The target is thiamine phosphate synthase from Weissella confusa.

Target sequence: MTFKAEQLASTLVIGSQYVDDVAGFVAQAVKAGVSMVILNEAQLTGVEKQNLAEYIRDVTRTADVAFMIADDVALAAAVGADGVYITAIVTK

Starting minibinder sequence: VTVNSLNVLVAFPDPSEIPEMQVYASVDAEPGATVEITIEKEILSPARVVITVTAIVRDDKDELEVKKTLTFELDDNGELRLDVDLEVSN

Computed backbone of the complex, before any changes:
């Protein structure tokens, strides 16, 4: 899927530190019509993180929803995500 | 002026073709602030791209510059790496 700027319009940021059932929450959000899902996973690592990312990629690809990985560029490449989302908090 | 974040999204249709990546940016700042964002992409080689995102955020009192420099590199094994640098100045 080729990323389109309109897909920035409604975005879900998700990860296992936010909800118990990430896969289920993503499925519901996709059904509700979000245009982009960002996986910001802080707890799972290795195979578990990759399995979750692959599941989300499959669900989002089927629904033509953009899928981004927060910061982890190697994982984004490995699972065929549409790109990465680079976060930084700036407070003055 | 208060700036909460400078967010950068990098879309790549093919992670092995990093010069083809597309860059989007946004700033989360206090209501009423004006924001000017500049995105520069420097293709050093097919395996090394530097993206500079500069946000100038102003209110009626002062100005804040927030700059994010993203260096994407394909290593000798073809693995994609990213280095991020953040600078904030008045």
């Amino acid at each position: 899927m080729t990323f389109k700027a309109e897909q920035l319009a409604s975005t879900l940021v998700i990860g296992s530190q936010y909800v118990d059932d990430v896969a289920g929450f993503v499925a519901q959000a996709v059904k509700a019509g979000v245009s982009m899902v960002i996986l910001n996973e802080a707890q799972l690592t290795g195979v578990e993180k990759q399995n979750l990312a692959e599941y989300i990629r499959d669900v989002t690809r089927t629904a033509d929803v953009a899928f981004m990985i927060a910061d982890d560029v190697a994982l984004a490449a490995a699972v065929g995500a549409d790109g990465v989302y680079i976060t930084a908090i700036v407070t003055k | 002026v208060t700036v909460n974040s400078l967010n950068v999204l990098v879309a790549f249709p093919d992670p092995s073709e990093i010069p083809e990546m597309q860059v989007y940016a946004s700033v989360d700042a206090e209501p009423g602030a004006t924001v000017e964002i500049t995105i520069e992409k420097e293709i050093l080689s097919p395996a090394r791209v530097v993206i500079t995102v500069t946000a100038i955020v102003r209110d009626d009192k002062d100005e804040l510059e927030v700059k994010k420099t993203l260096t994407f590199e394909l290593d000798d094994n073809g693995e994609l790496r990213l280095d991020v640098d953040l600078e904030v100045s008045n």

All structures and binding outcomes described here were computed, not measured.

## Mutant 1: positions 62 and 64

Changing the binder's Asp62 to Asn and Leu64 to Asp left its rank about the same. Neither position, one in a loop and the other in strand 5, made lasting contact with the target before or after, which probably explains the indifference. The starting design remained the template.

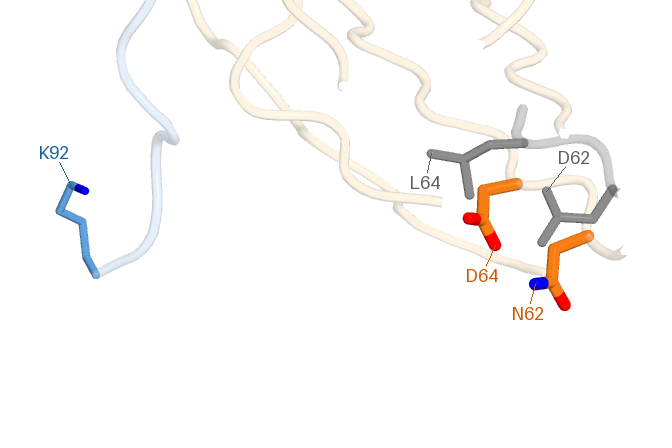
Asp62 to Asn and Leu64 to Asp, with old side chains in gray, new ones in orange and the target's Lys92 in blue. Here and below, any dashes link polar atoms that lie close in one sampled model; the text counts only contacts that most of the models share.

## Mutant 2: positions 11 and 90

With Ala11 to Glu and Asn90 to Leu, predicted affinity was far lower. Ala11, in binder strand 1, had rested against the target's Phe3. Glutamate instead hydrogen-bonded to that residue's backbone and touched the target's Thr2, while the binder's Leu9 and Tyr24 lost some of their packing. Position 90 stayed out of the interface, so a charged group crowding a nonpolar patch was the likelier cause, though it was not tested alone.

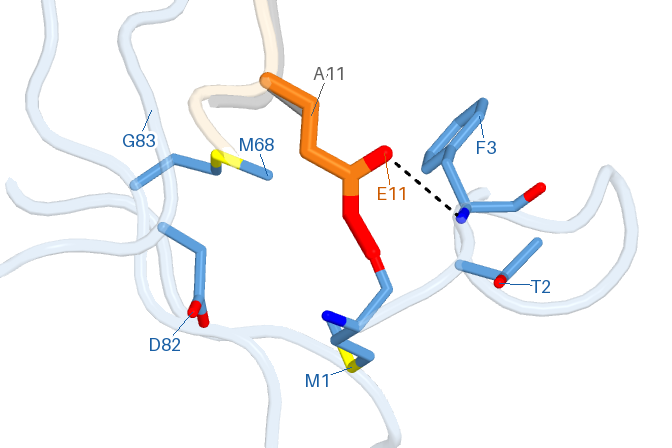
Ala11 to Glu, with target residues including Thr2 and Phe3.

## Mutant 3: positions 4 and 12

The mutant combining Asn4 to Ser and Phe12 to Lys ranked far worse. Serine kept the backbone hydrogen bond to the target's Val90. Phe12, in the loop after strand 1, had lain against the target's Val73, Gly83 and Val84. Lysine preserved only the backbone bond to the target's Asp82, suggesting that a flexible, charged chain was a poor replacement for a ring on this hydrophobic surface.

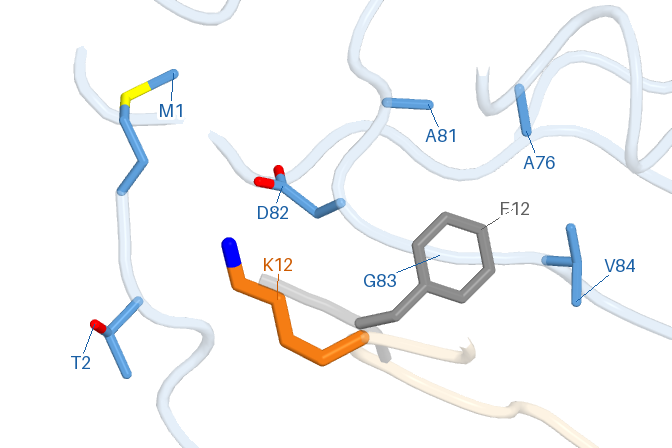
Phe12 to Lys, with target residues including Asp82, Gly83 and Val84.

## Mutant 4: position 4

Asn4 to Ser alone made no appreciable difference to the rank and was not kept. Both residues bonded to the target's Val90 through the main chain, which does not require a particular side chain. This pointed to Lys12 as the source of the previous mutant's loss.

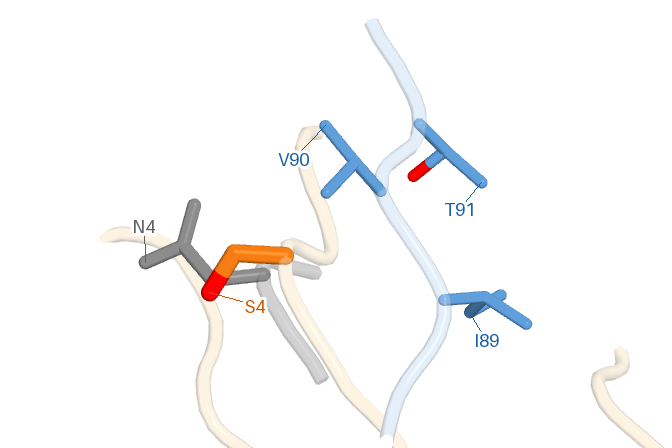
Asn4 to Ser beside the target's Ile89, Val90 and Thr91.

## Mutant 5: positions 4 and 82

Asn4 to Lys together with Leu82 to Phe was predicted to bind more weakly. Unlike serine, lysine lost the backbone bond and only grazed the target's Ile89 and Val90. Phe82, in strand 6, touched the target's Val73 and Ile86 as leucine had, but the binder's Pro15 and Val84 lost their contacts. Either a loosened strand end or the bulkier ring could have been responsible.

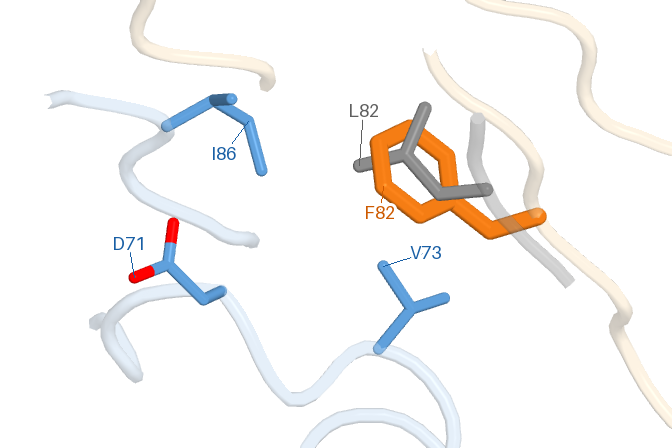
Leu82 to Phe with the target's Asp71, Val73 and Ile86.

## Mutant 6: positions 11 and 80

Pairing Ala11 to Arg with Leu80 to Phe ranked lower than the template. Phe80 kept leucine's contact with the target's Val73 and also reached Ala77 on the same helix. Arg11 traded packing on the target's Phe3 for a hydrogen bond to the backbone of Met1. As with Glu11, the binder's Leu9 left the target's Met36, and Tyr24 left the target's Ala5. The same disturbance from opposite charges suggested that position 11 had little room for a long polar side chain.

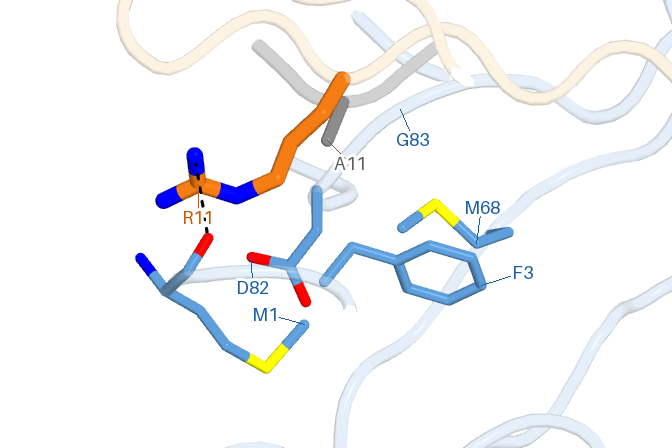
Ala11 to Arg, with target residues including Met1 and Phe3.

## Mutant 7: positions 9 and 82

For Leu9 to Met plus Leu82 to Val, the prediction was much weaker binding. Leu9 reached from strand 1 into a hydrophobic cluster of the target's Phe3, Met36, Met68 and Tyr85. Methionine kept these contacts and added the target's Leu8, although the binder's Tyr24 slipped off the target's Ala5. The shorter Val82 no longer reached the target's Ile86. A gap there, or a poorer fit of flexible methionine, could explain the result.

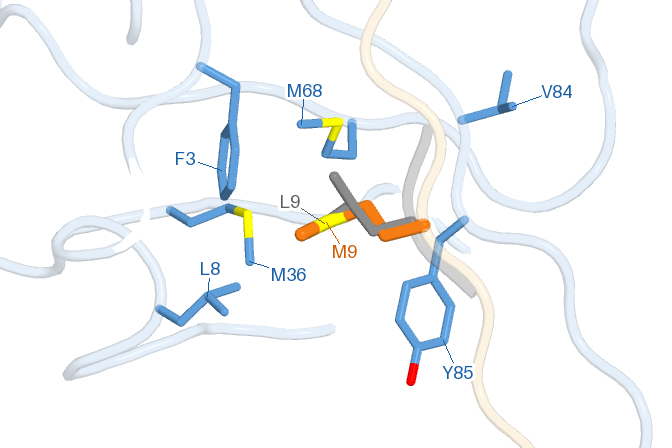
Leu9 to Met among target residues including Phe3, Leu8, Met36, Met68 and Tyr85.

## Mutant 8: positions 8 and 10

Val8 to Thr and Val10 to Met together ranked higher, and this mutant became the template. Both valines had paired with the target's strand through their backbones, at Ile86 and Val84 respectively. Threonine retained valine's strand-friendly branched shape while its hydroxyl added a bond to the Ile86 backbone, and methionine packed against both target residues. The binder's Leu6 also gained a backbone bond to the target's Ala88, and Asn7 a hydrogen bond to the target's Thr87. More complete strand pairing plausibly accounted for the gain.

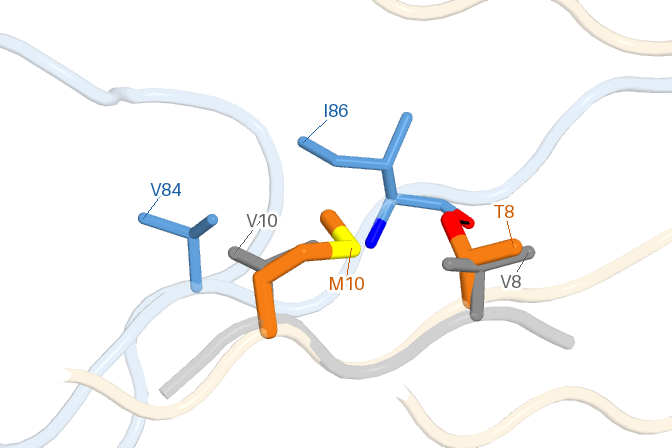
Val8 to Thr and Val10 to Met against the target's Val84 and Ile86.

## Mutant 9: positions 8 and 24

When Thr8 to Val was combined with Tyr24 to Phe, the design ranked far lower. Each mutation removed a hydroxyl. Val8 could not make the side-chain bond to the target's Ile86, and the binder's Leu6 came unpaired from the target's Ala88. In strand 2, Phe24 still touched the target's Phe3 but lost the helical Ala5 and Leu8 that tyrosine had reached. Both losses may have mattered.

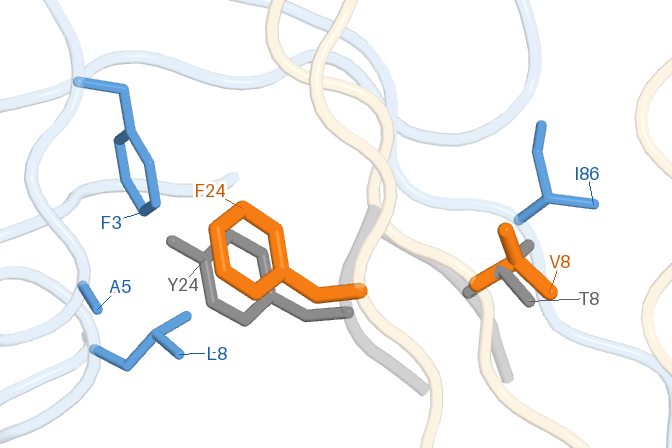
Thr8 to Val and Tyr24 to Phe with the target's Phe3, Ala5, Leu8 and Ile86.

## Mutant 10: positions 5 and 70

Ser5 to Trp with Leu70 to Ile was expected to hurt binding badly. Serine had sat against the target's Ile89, whereas tryptophan only brushed that stretch. Along strand 1, Asn7 rearranged its hydrogen bonding and Thr8 lost its side-chain bond. Ile70, in strand 5, still met the target's Ile86 as leucine had. The large ring may have disturbed the strand pairing, though a cost from Ile70 could not be excluded.

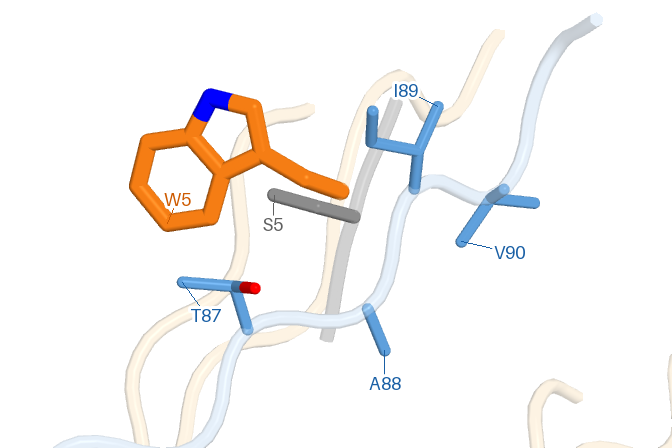
Ser5 to Trp beside the target's Thr87, Ala88, Ile89 and Val90.

## Mutant 11: positions 4 and 5

Predicted affinity was much lower with Asn4 to Tyr and Ser5 to Leu. Tyr4 kept the backbone bond to the target's Val90, and Leu5 touched the target's Thr87 as well as Ile89. New contacts formed at the target's tail, including a salt bridge between its Lys92 and the binder's Asp62. However, the binder's Val3 left the target's Val90, Tyr24 left the target's Leu8, and Thr8 again lost its side-chain bond. The gains at the edge apparently did not compensate.

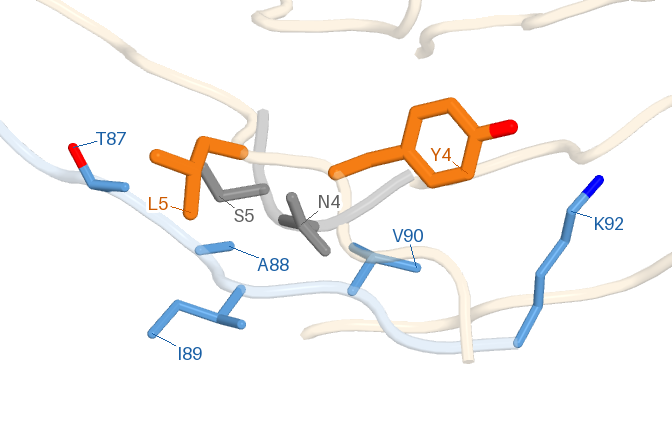
Asn4 to Tyr and Ser5 to Leu, with target residues including Thr87, Ile89, Val90 and Lys92.

## Mutant 12: position 15

Pro15 to Tyr was predicted to bind more tightly, and it was carried forward. From its loop, proline had touched only the target's Ala77. Tyrosine spread across the target's Ala76, Ala77, Gly80 and Ala81 and hydrogen-bonded to the backbone at Ala81 and Gly83. Small residues at the end of a helix leave the main chain accessible, which probably suited a flat ring tipped with a hydroxyl. The improvement came despite some lost packing by the binder's Phe12 and Phe72.

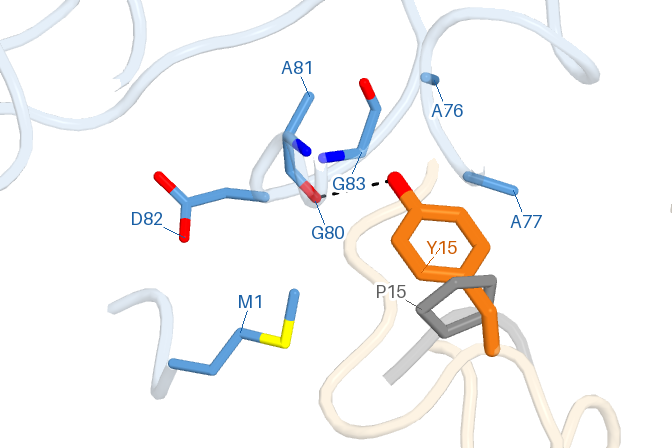
Pro15 to Tyr, with target residues including Ala76, Ala77, Gly80, Ala81 and Gly83.

## Mutant 13: positions 15 and 82

Tyr15 to Thr, made alongside Leu82 to Met, ranked worse. Like proline, threonine reached only the target's Ala77, and the hydrogen bonds from position 15 disappeared. Met82 preserved leucine's contacts with the target's Val73 and Ile86. The loss therefore more likely came from position 15, where a hydroxyl on a short side chain seemed unable to replace tyrosine.

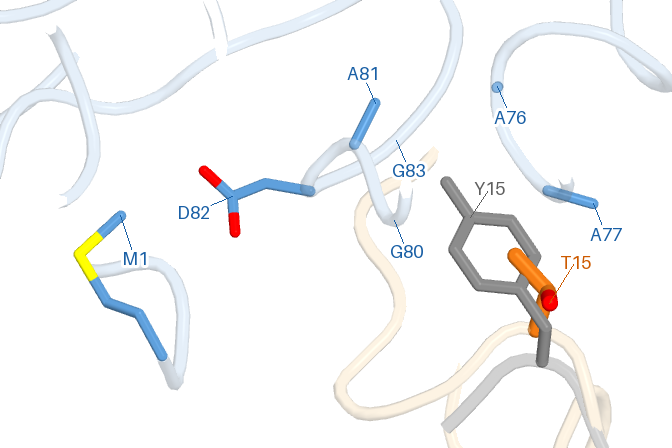
Tyr15 to Thr, with target residues including Ala76, Ala77, Gly80 and Ala81.

## Mutant 14: position 84

Mutating the binder's Val84 to Glu left predicted affinity essentially unchanged, and the template stood. This strand 6 valine had only skimmed the target's Ile86 since mutant 8, and glutamate was similarly marginal near Ile86 and Ala88. A charge was probably tolerated because the position lay at the rim of the interface.

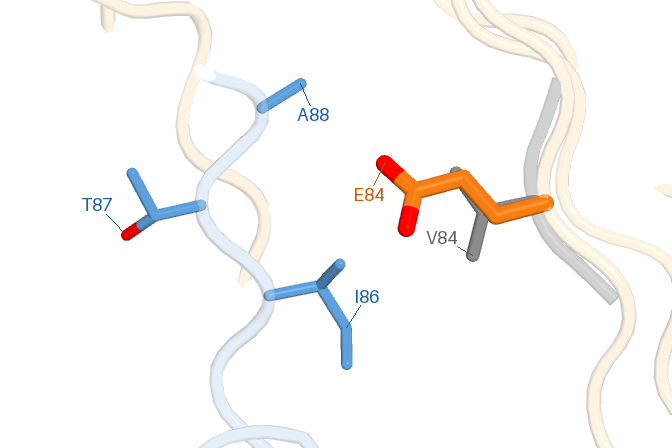
The binder's Val84 to Glu near the target's Ile86, Thr87 and Ala88.

## Mutant 15: positions 10 and 68

Met10 to Val and Lys68 to Glu ranked better and gave a new template. Val10 kept the backbone bond to the target's Val84 but gave up methionine's packing. Lys68, in strand 5, had bonded to the target's Ile86 backbone and packed on Ile86 and Ala88, which glutamate hardly touched. Thr8 lost its side-chain bond too, while Tyr15 gained a bond to the target's Ala76 backbone and Phe72 met the target's Val73. These contacts did not readily explain the improvement, and neither mutation could be credited alone.

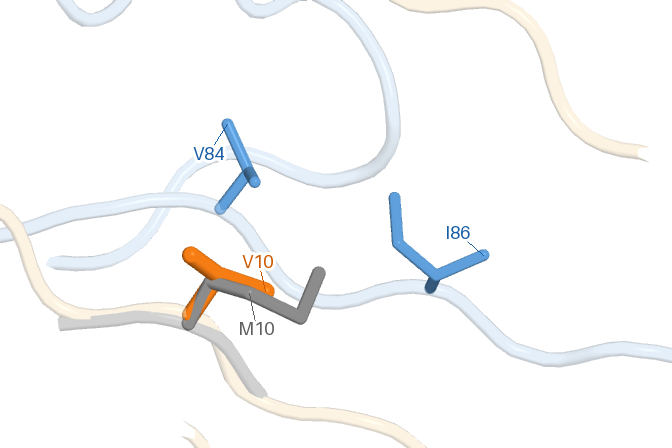
Met10 to Val beside the target's Val84 and Ile86.

## Mutant 16: positions 6 and 8

The mutant carrying Leu6 to Ile and Thr8 to Ile ranked far worse. In the template, these residues had made backbone bonds to the target's Ala88 and Ile86. The mutant could not be reliably placed on the target, so its contacts were unknown. Isoleucine generally suits strands, and poor side-chain fit at these positions was only a conjecture.

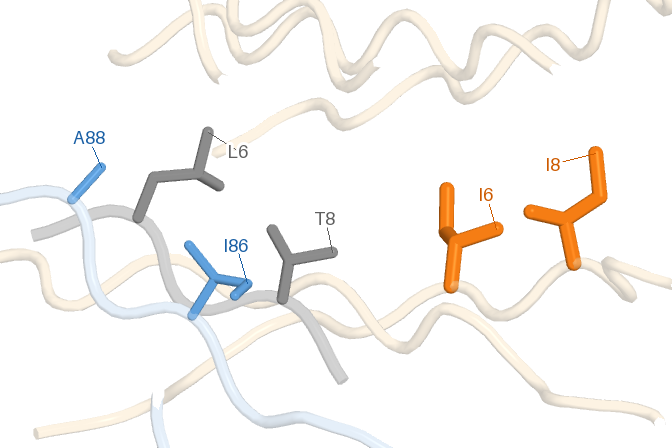
Leu6 to Ile and Thr8 to Ile, laid onto the template's pose beside the target's Ile86 and Ala88.

## Mutant 17: positions 12 and 72

Phe12 to Tyr with Phe72 to Glu ranked about level with the template and was not adopted. Unlike lysine, Tyr12 kept the packing on the target's Val73 as well as the backbone bond to Asp82, and it also touched Gly83. Glu72, in strand 5, lost phenylalanine's contact with the target's Val73. Either both mutations were mild or their effects offset each other.

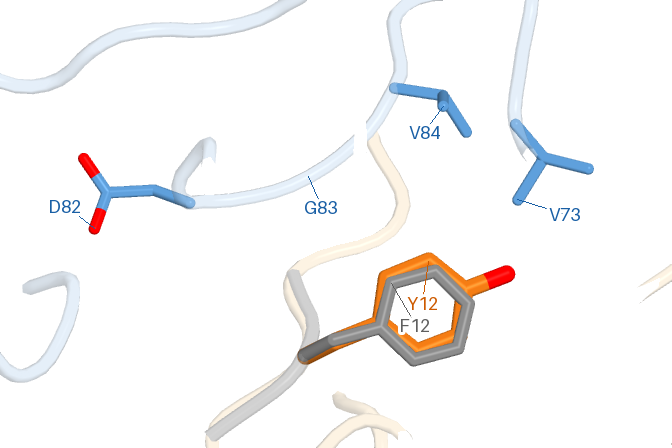
Phe12 to Tyr with the target's Val73, Asp82, Gly83 and Val84.

## What the predictions favored

The best design was mutant 15, which ranked far higher than the start and had a confidently predicted interface. It retained Val8 to Thr, Pro15 to Tyr and Lys68 to Glu.

Final sequence: VTVNSLNTLVAFPDYSEIPEMQVYASVDAEPGATVEITIEKEILSPARVVITVTAIVRDDKDELEVKETLTFELDDNGELRLDVDLEVSN

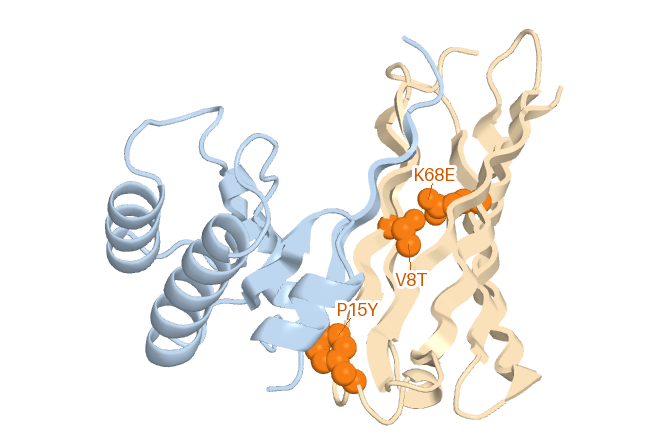
The final complex, with the target in pale blue, the binder in pale orange and side chains differing from the start as orange spheres.

The predictions favored a binder strand paired with the target from Asp82 to Thr91, through the backbones of binder residues 3, 4, 6, 8, 10 and 12. Threonine at 8 featured in every improved design, although its side-chain bond did not always persist. Leu9, a small Ala11 and Tyr24 covered the target's hydrophobic patch around Phe3. An aromatic ring at 12 and leucines at 80 and 82 met the target's Val73, while Leu82 also reached Ile86, and Val3, Val66 and Val88 packed around the target's Val90. The clearest single gain was tyrosine at 15, which combined packing and backbone hydrogen bonds around the target's Ala76 to Ala81.

Acidic residues were tolerated at the binder's peripheral positions 64, 68 and 84. The predictions argued against lysine at 12 and, from paired mutations only, against long charged residues at 11, bulk at 4 and 5, a short residue at 15, isoleucines at 6 and 8, and replacing Leu9, Tyr24 or Leu82.